Replacements in a nanobody facing a helical surface of the putative tautomerase YusQ

The target is the putative tautomerase YusQ, and the site considered here poses a mixed chemical problem. Its helices present small hydrophobic side chains, mostly alanine, valine and isoleucine, interspersed with acidic and basic residues. A binder has to cover the greasy patches closely while giving the charged groups suitable partners. The binder is a nanobody, which approaches this surface with its three variable loops, CDR1, CDR2 and CDR3. All structures and all binding outcomes below are computed predictions; nothing has been measured.

Residues are numbered sequentially along each chain as shown, not by an antibody scheme.

Target sequence: MPLVRIDLARGKTEHYRQTVGDVVYEAMIATLNVPADDRFQIIAEHSPNDFIVDQNYLGIKRTDDVIVIQVTLNAGRSVDLKRAFYKAVADGLHQRLDLRREDVFINLVETAKENWSFGNGEAQYA

Starting nanobody sequence: QVQLQESGGGLVQPGGSLRLSCAASGRTSYAYAMGWFRQAPGKGREFVASIFALIPVTDYTDSVKGRFTISRDNAKNTMYLQMNNLKPEDTATYYCARLRLTRNRGLSENVEHWGQGTQVTVSS

Modelled complex:
Amino acid sequence: MPLVRIDLARGKTEHYRQTVGDVVYEAMIATLNVPADDRFQIIAEHSPNDFIVDQNYLGIKRTDDVIVIQVTLNAGRSVDLKRAFYKAVADGLHQRLDLRREDVFINLVETAKENWSFGNGEAQYA
Amino acid sequence: QVQLQESGGGLVQPGGSLRLSCAASGRTSYAYAMGWFRQAPGKGREFVASIFALIPVTDYTDSVKGRFTISRDNAKNTMYLQMNNLKPEDTATYYCARLRLTRNRGLSENVEHWGQGTQVTVSS
Repeated sequence: MPLVRIDLARGKTEHYRQTVGDVVYEAMIATLNVPADDRFQIIAEHSPNDFIVDQNYLGIKRTDDVIVIQVTLNAGRSVDLKRAFYKAVADGLHQRLDLRREDVFINLVETAKENWSFGNGEAQYA
Repeated sequence: QVQLQESGGGLVQPGGSLRLSCAASGRTSYAYAMGWFRQAPGKGREFVASIFALIPVTDYTDSVKGRFTISRDNAKNTMYLQMNNLKPEDTATYYCARLRLTRNRGLSENVEHWGQGTQVTVSS
């Protein structure tokens, strides 16, 4: 069960933001072995002064259209699955939104099963 | 309501090619997958190929790998199946399908909507 945070600058339509969420969801199912119907996403827009992303880190040129995607998920997926995820998201956003692949920033945060509480103050996976 | 309309079937000689189209209409704003299934006389519907709606990830049954290519035209909301090097065993009614997003997308029970089918006949 992954938790997704999607952060981008203000100025995009609701359809644009929904498309980002949908692409990430499809990519998780296709590449990370996420079951269908496990969808938890927080999509947040930021003013330019509150959204600071280095535009040249590692020689990758980014624009103000950069999207930062953070996925928290249980540990255990291979590097090959993670690479497929990064590629699927970048390619999907490029094809659907004409977003430059350089503007797709992804961080995966792996955690243990006991680090989840889905409600009721309980650890349902422990 | 989603409606799916296939076209492009026909009669072709062994080794020939056909391109099937599936035009989708209705509300399609949800994440989903599209696919092709086929049914030979007296048999069940079998999975042929699938493609995700928003990302370029595809899957194929083993018997068509390297010969068939599934694709989408997002502007036309249309899915295609390019079938090359056709064989007599490819003879079937081909169905366009909208699929639930599951790990077992190739199972007919995971189809949300079927098209009406288009006949492909491969014979001398």

In the starting model, CDR2 lies across the target's helices. Binder F52 covers E26 and A30 of the target, L54 reaches D22, V23, E26 and R96, I55 sits against E26 and A27 and also A88, and P56 meets D91 and Q95. CDR1 adds A31, against Y25 and E26, and Y32, whose backbone hydrogen-bonds to E26. CDR3 contributes L101, against Y25 and I29. Each mutant below is built on the template, meaning the best design so far, and is compared with it.

1. Binding with L54->M, a replacement in CDR2 of the starting design, is predicted to improve. L54 lies against target residues D22, V23, E26 and R96, and its backbone hydrogen-bonds to E26. M54 keeps all of this and adds contact with T19. The longer, more flexible methionine side chain plausibly follows this uneven surface a little further than leucine does. The replacement is carried forward, and the template now has M54.

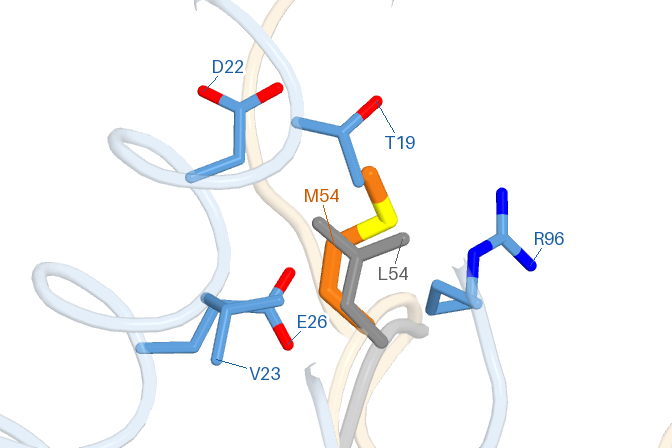
Close-up of L54->M in the binder, with the old side chain in gray, the new one in orange and target residues T19, D22, V23, E26 and R96 in blue. Dashes in these pictures mark polar contacts in a single prediction; a bond that most other predictions lack is treated as absent in the text.

2. Binding to the target under A33->G, in CDR1, is predicted to be severely impaired. A33 has no steady contact with the target in the template, so no lost contact explains the result. With G33 the model no longer places the nanobody on the site with any confidence. Glycine gives a backbone more freedom than alanine does, and a less well-ordered CDR1 is one possible cause, though the contacts cannot confirm it. The template keeps A33.

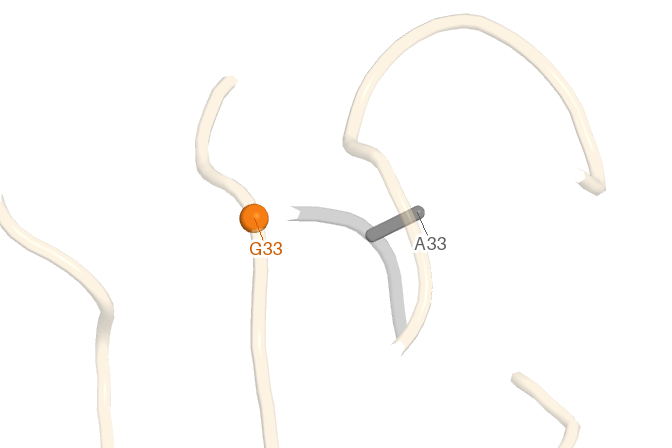
Close-up of A33->G in the binder, with no target residue close enough to be drawn.

3. The F52->D variant, set against the template, is predicted to be a far weaker binder of the target. F52, in CDR2, rests on E26 and A30 of the target helix. With D52 there is no reliable placement from which new contacts could be read. The likely reason is the loss of the large aromatic side chain, which a short, charged aspartate cannot replace against A30. The template keeps F52.

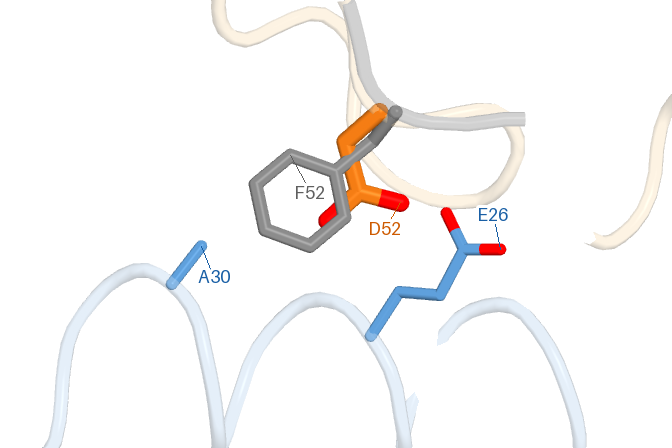
Close-up of F52->D, with the variant laid onto the earlier design's pose and target residues E26 and A30 drawn.

4. Binding with A31->S, in CDR1, is predicted to hold at about the template's level. A31 sits against Y25 and E26 of the target. S31 keeps both contacts and adds a hydrogen bond to E26, but the backbone hydrogen bond from neighbouring Y32 to the same glutamate disappears. One polar link seems to be exchanged for another, which would fit the unchanged outcome. The replacement is not carried forward, and the template keeps A31.

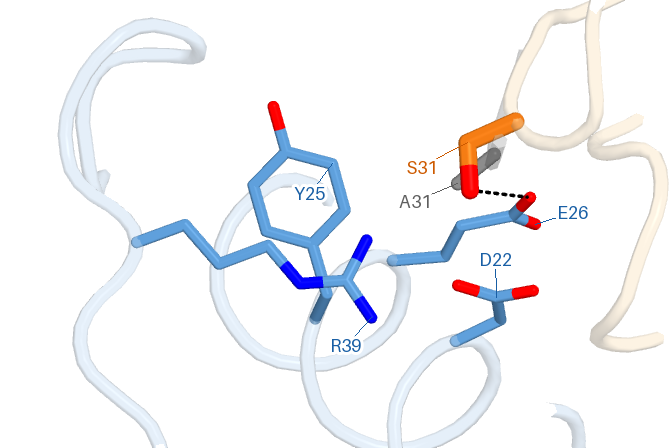
Close-up of A31->S in the binder, with target residues D22, Y25, E26 and R39 drawn.

5. Binding to the target under Y32->I, in CDR1, is predicted to be impaired. In the template, the backbone of Y32 hydrogen-bonds to target E26. I32 loses that bond and instead lays its side chain against Y25 and E26. The surroundings shift as well: A31 gives up its contacts with Y25 and E26, M54 loses T19, and L101 gains A36. The added hydrophobic contact apparently does not repay the lost hydrogen bond and the displaced neighbours. The template keeps Y32.

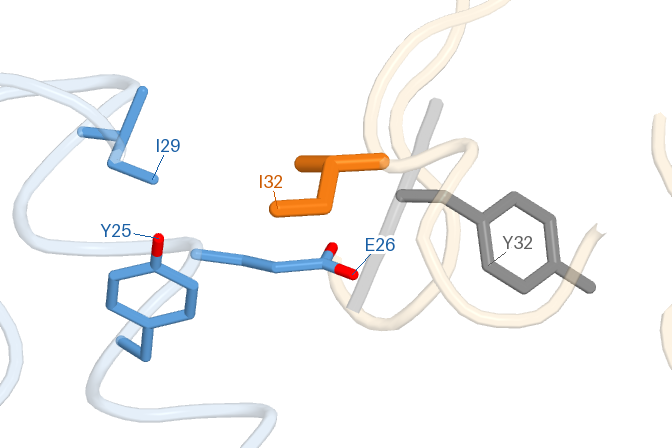
Close-up of Y32->I in the binder, with target residues Y25, E26 and I29 drawn.

6. The F52->L/R103->K variant, set against the template, is predicted to be a far weaker binder of the target. F52, in CDR2, covers E26 and A30, while R103, in CDR3, lies against N33 in a target loop. With both replaced, the modelled complex loses its dependable arrangement, so neither L52 nor K103 can be assigned contacts. Leucine is hydrophobic but smaller than phenylalanine and has no aromatic ring, which may matter here. This mutant alone cannot divide the loss between its two replacements. The template keeps F52 and R103.

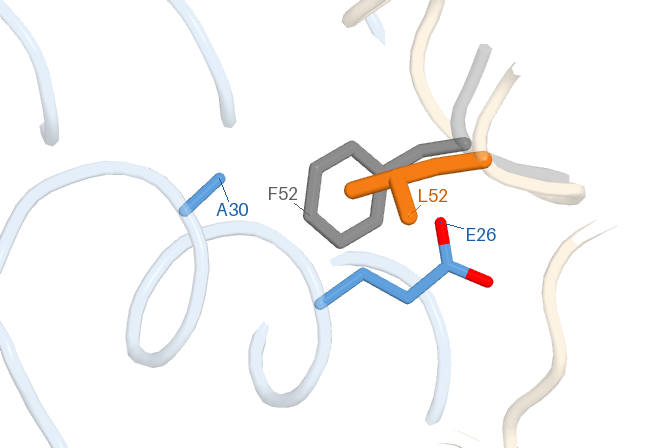
Close-up of F52->L in the binder, with target residues E26 and A30 drawn.

7. Binding with I55->V, in CDR2, is predicted to hold. I55 sits among V23, E26, A27 and A88 of the target, and its backbone hydrogen-bonds to E26. V55 reproduces every one of these contacts. Valine is only slightly smaller and equally hydrophobic, so it appears to serve the same greasy patch about as well. With no expected gain, the template keeps I55.

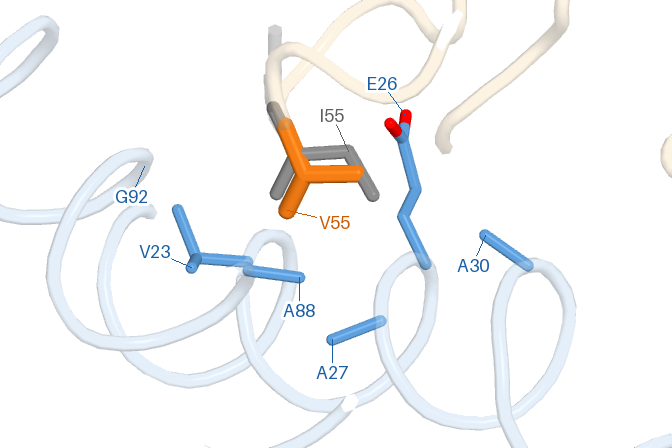
Close-up of I55->V in the binder, with target residues V23, E26, A27, A30, A88 and G92 drawn.

8. Binding to the target under Y30->R/A53->S, one replacement in CDR1 and one in CDR2, is predicted to be improved. Y30 only grazes D22 of the target, and R30 comes near R39, a like charge that is no obvious help. A53 makes a backbone hydrogen bond to E26. S53 keeps it, adds a backbone hydrogen bond to R96, and gains a side-chain hydrogen bond to E26. M54 loses T19 along the way. The extra polar links at S53 are a plausible source of the gain, but the two replacements are not tested apart. Both are carried forward, so the template now has R30, S53 and M54.

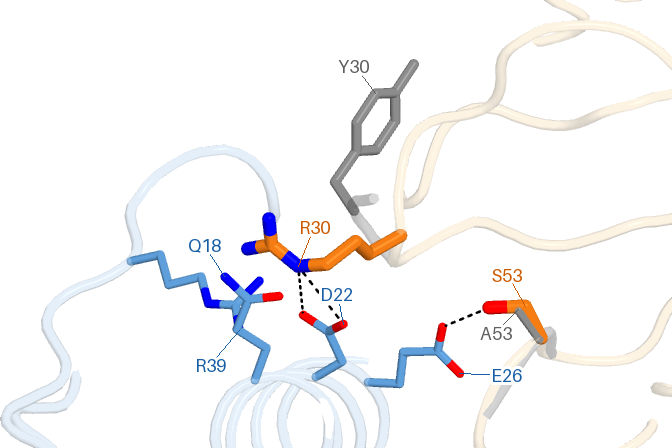
Close-up of Y30->R/A53->S in the binder, with target residues Q18, D22, E26 and R39 drawn.

9. The R103->K variant, set against the template, is predicted to be an equivalent binder of the target. The side chain of R103, in CDR3, hydrogen-bonds to the backbone of N33 and lies against that residue. K103 keeps the positive charge but comes only marginally close to N33. The contact is thinner, yet the expected binding does not change, so this loop-edge interaction seems to carry little weight. The result also suggests that F52->L accounts for most of the loss in mutant 6, although the two templates differ. R103 stays in the template.

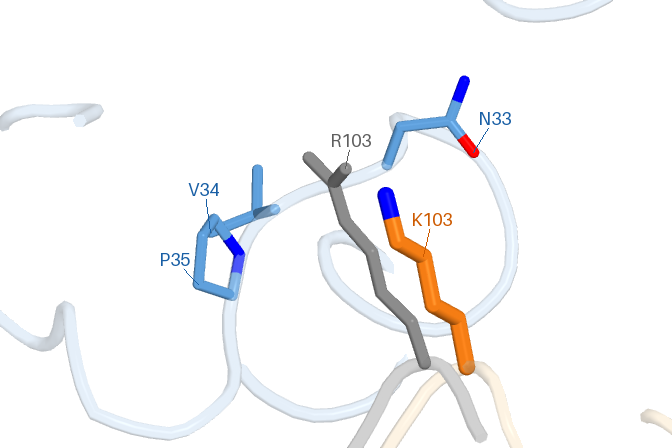
Close-up of R103->K in the binder, with target residues N33, V34 and P35 drawn.

10. Binding with F52->N, in CDR2, is predicted to worsen greatly. F52 again covers E26 and A30, and with N52 no trustworthy arrangement at the site emerges. Asparagine is uncharged, so a charge clash cannot be the common thread among D52, L52 and N52. What all three lack is the large aromatic ring, and its loss remains the simplest inference. The template keeps F52.

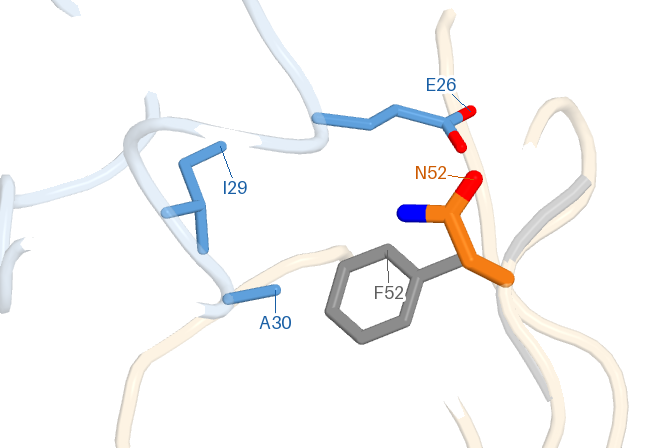
Close-up of F52->N, with the variant laid onto the earlier design's pose and target residues E26, I29 and A30 drawn.

11. Binding to the target under T102->L, in CDR3, is predicted to be impaired. T102 is only just within reach of A36, in a target loop, and L102 is no closer. Elsewhere, M54 regains its contact with T19, which would not by itself suggest weaker binding. The contacts therefore leave this result unexplained. The template keeps T102.

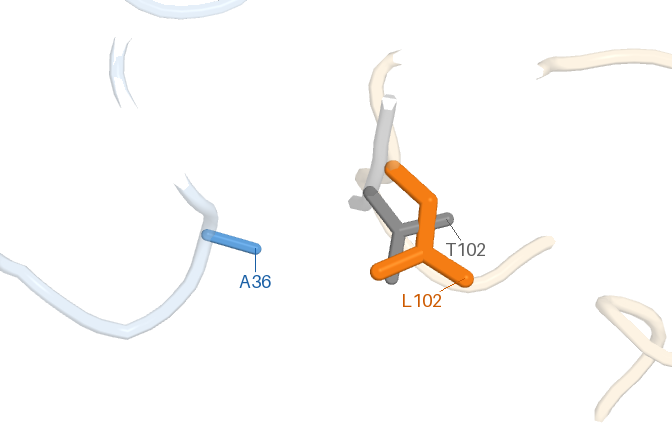
Close-up of T102->L in the binder, with target residue A36 drawn.

12. The A31->T variant, set against the template, is predicted to be a stronger binder of the target. A31, in CDR1, touches Y25 and E26. T31 holds both and extends to D22, while in CDR2 M54 regains T19 and P56 gains Q95. Threonine carries a methyl group as well as a hydroxyl, and that additional bulk may explain why it gains where the smaller serine of mutant 4 only held level, though serine was tried on an earlier template. The replacement is carried forward, and the template now has R30, T31, S53 and M54.

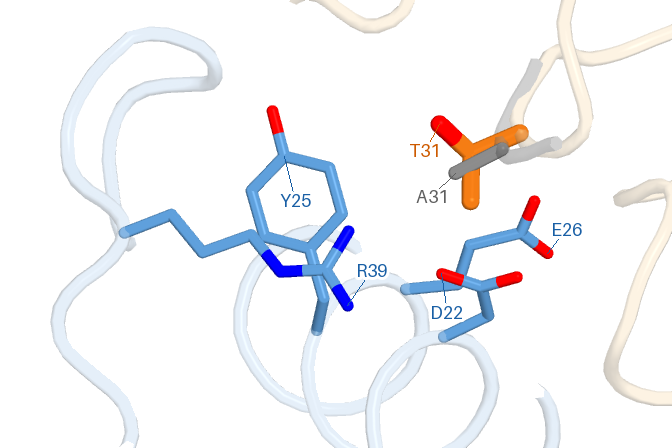
Close-up of A31->T in the binder, with target residues D22, Y25, E26 and R39 drawn.

13. Binding with R103->K/S108->P, both in CDR3, is predicted to hold. In the current template R103 is only loosely near N33 and P35, and K103 has no lasting contact with the target. Residue 108 does not touch the target either as serine or as proline. With so little interaction at stake at either position, an unchanged outcome is unsurprising. Neither replacement is carried forward.

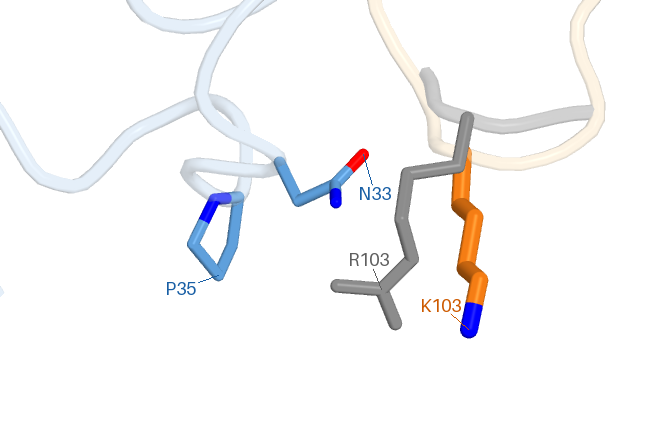
Close-up of R103->K in the binder, with target residues N33 and P35 drawn.

14. Binding to the target under S53->P/M54->F, both in CDR2, is predicted to be severely impaired. S53 hydrogen-bonds to E26 through both backbone and side chain, and to R96 through its backbone. M54 lies against T19, D22, V23, E26 and R96 and adds its own backbone bond to E26. With P53 and F54 the model finds no convincing way to seat the binder. Proline is rigid and lacks serine's hydroxyl, while phenylalanine is bulkier than methionine; either change could disturb this closely fitted stretch, and their shares cannot be separated. The template keeps S53 and M54.

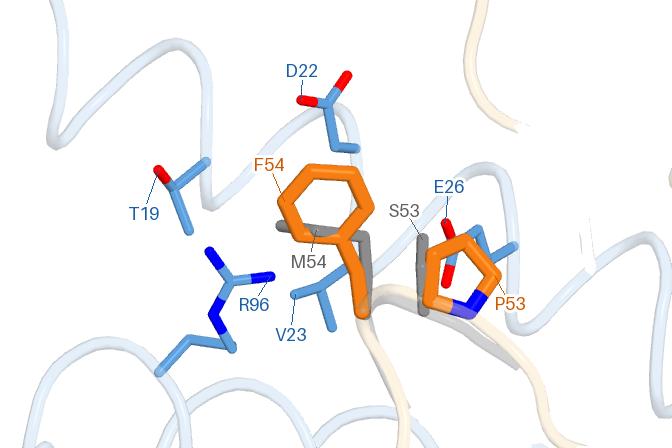
Close-up of S53->P/M54->F in the binder, with target residues T19, D22, V23, E26 and R96 drawn.

15. The I55->S/R103->Y variant, set against the template, is predicted to be a much weaker binder of the target. I55, in CDR2, nestles against V23, E26, A27 and A88, whereas R103, in CDR3, is merely in the vicinity of N33 and P35. The modelled position of the mutant is too uncertain to show what S55 or Y103 would touch. Serine is small and polar, a poor substitute for isoleucine against a greasy patch, and this is the likelier cause. R103->Y is never tried alone, however, so its part stays open. The template keeps both residues.

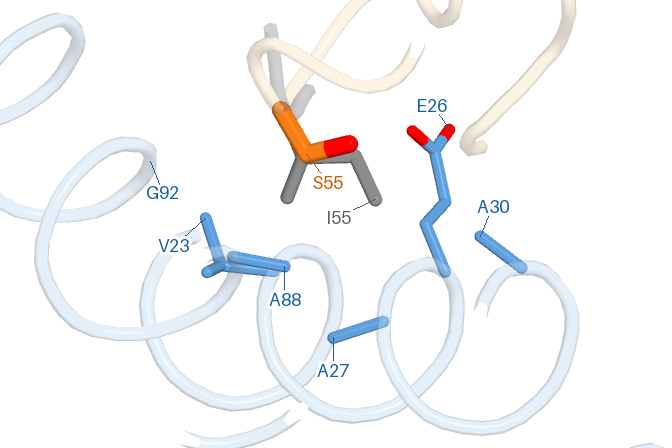
Close-up of I55->S, with the variant laid onto the earlier design's pose and target residues V23, E26, A27, A30, A88 and G92 drawn.

16. Binding with R103->K, now tried alone on the template that has T31, is predicted to hold. R103 makes only glancing approaches to N33 and P35, and K103 retains just the one to N33. Both side chains are long and positively charged, and this edge of the site appears to tolerate either. The template keeps R103.

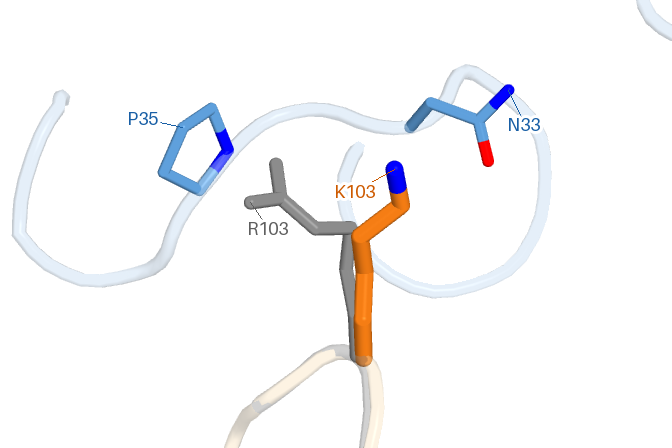
Close-up of R103->K in the binder, with target residues N33 and P35 drawn.

17. Binding to the target under L101->V, in CDR3, is predicted to be preserved. L101 sits against Y25 and I29. V101 keeps I29 but exchanges Y25 for E26, and M54 loses T19 once more. Valine is shorter but still hydrophobic, which may be enough for contact with I29. The template keeps L101.

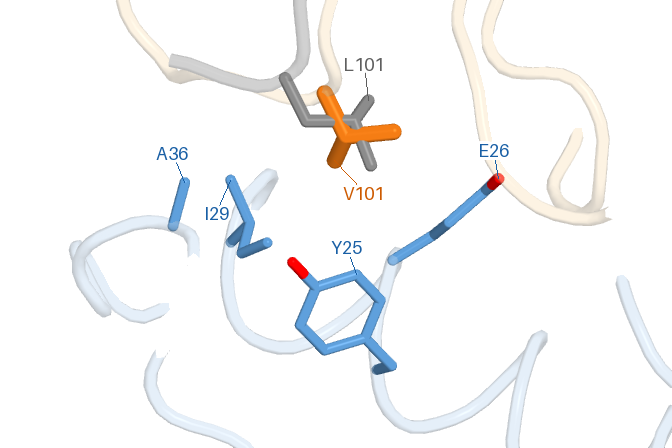
Close-up of L101->V in the binder, with target residues Y25, E26, I29 and A36 drawn.

18. The R105->F variant, set against the template, is predicted to be an equivalent binder of the target. R105, in CDR3, scarcely reaches I29, and F105 makes no lasting contact at all. P56 also loses Q95, without a visible cost. Position 105 seems to lie too far out for its side chain to matter much. The template keeps R105.

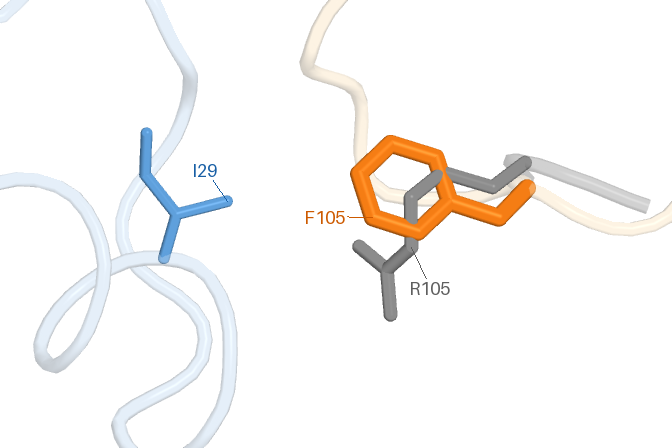
Close-up of R105->F in the binder, with target residue I29 drawn.

The best design overall is therefore the template formed at mutant 12, which combines Y30->R, A31->T, A53->S and L54->M. It is predicted to bind far better than the starting design, and its modelled interface is confident. In this final model R30 forms a salt bridge with target D22 and also touches Q18, although it remains close to the like-charged R39.

Final nanobody sequence: QVQLQESGGGLVQPGGSLRLSCAASGRTSRTYAMGWFRQAPGKGREFVASIFSMIPVTDYTDSVKGRFTISRDNAKNTMYLQMNNLKPEDTATYYCARLRLTRNRGLSENVEHWGQGTQVTVSS

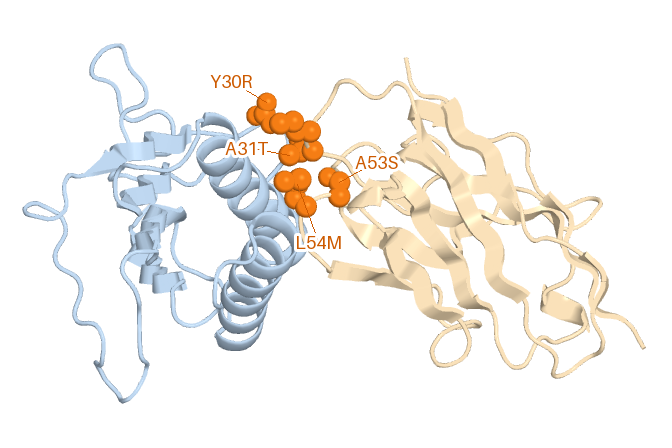
The whole final complex, with the target in pale blue, the binder in pale orange and the side chains that differ from the start shown as orange spheres.

Taken together, the predictions favor a binder whose CDR2 carries most of the interface. Position 52 needs phenylalanine over E26 and A30: aspartate, leucine and asparagine all fare far worse there, the leucine in company with R103->K. Position 55 needs a branched hydrophobic side chain for V23, A27 and A88; valine matches isoleucine, and serine is best avoided, with the caution that it was tried only alongside R103->Y. At position 54, methionine is favored over leucine. Serine at 53 offers polar links to E26 and R96, and arginine at 30 offers a positive charge to D22, but these two arrived together and their shares are unknown. The pair P53 and F54 is to be avoided, without knowing which does the harm.

In CDR1, threonine at 31 is favored for its contacts with D22, Y25 and E26, tyrosine is preferred to isoleucine at 32, and alanine should stay at 33 even though it touches nothing. CDR3 is more forgiving: 101 accepts leucine or valine, 103 accepts arginine or lysine, and 105 accepts arginine or phenylalanine, but leucine at 102 is disfavored for reasons the contacts do not show. Finally, single peripheral contacts are weak guides. The one between M54 and T19 is lost in a mutant predicted to improve and regained in one predicted to worsen, so the fit of the central CDR2 side chains deserves attention first.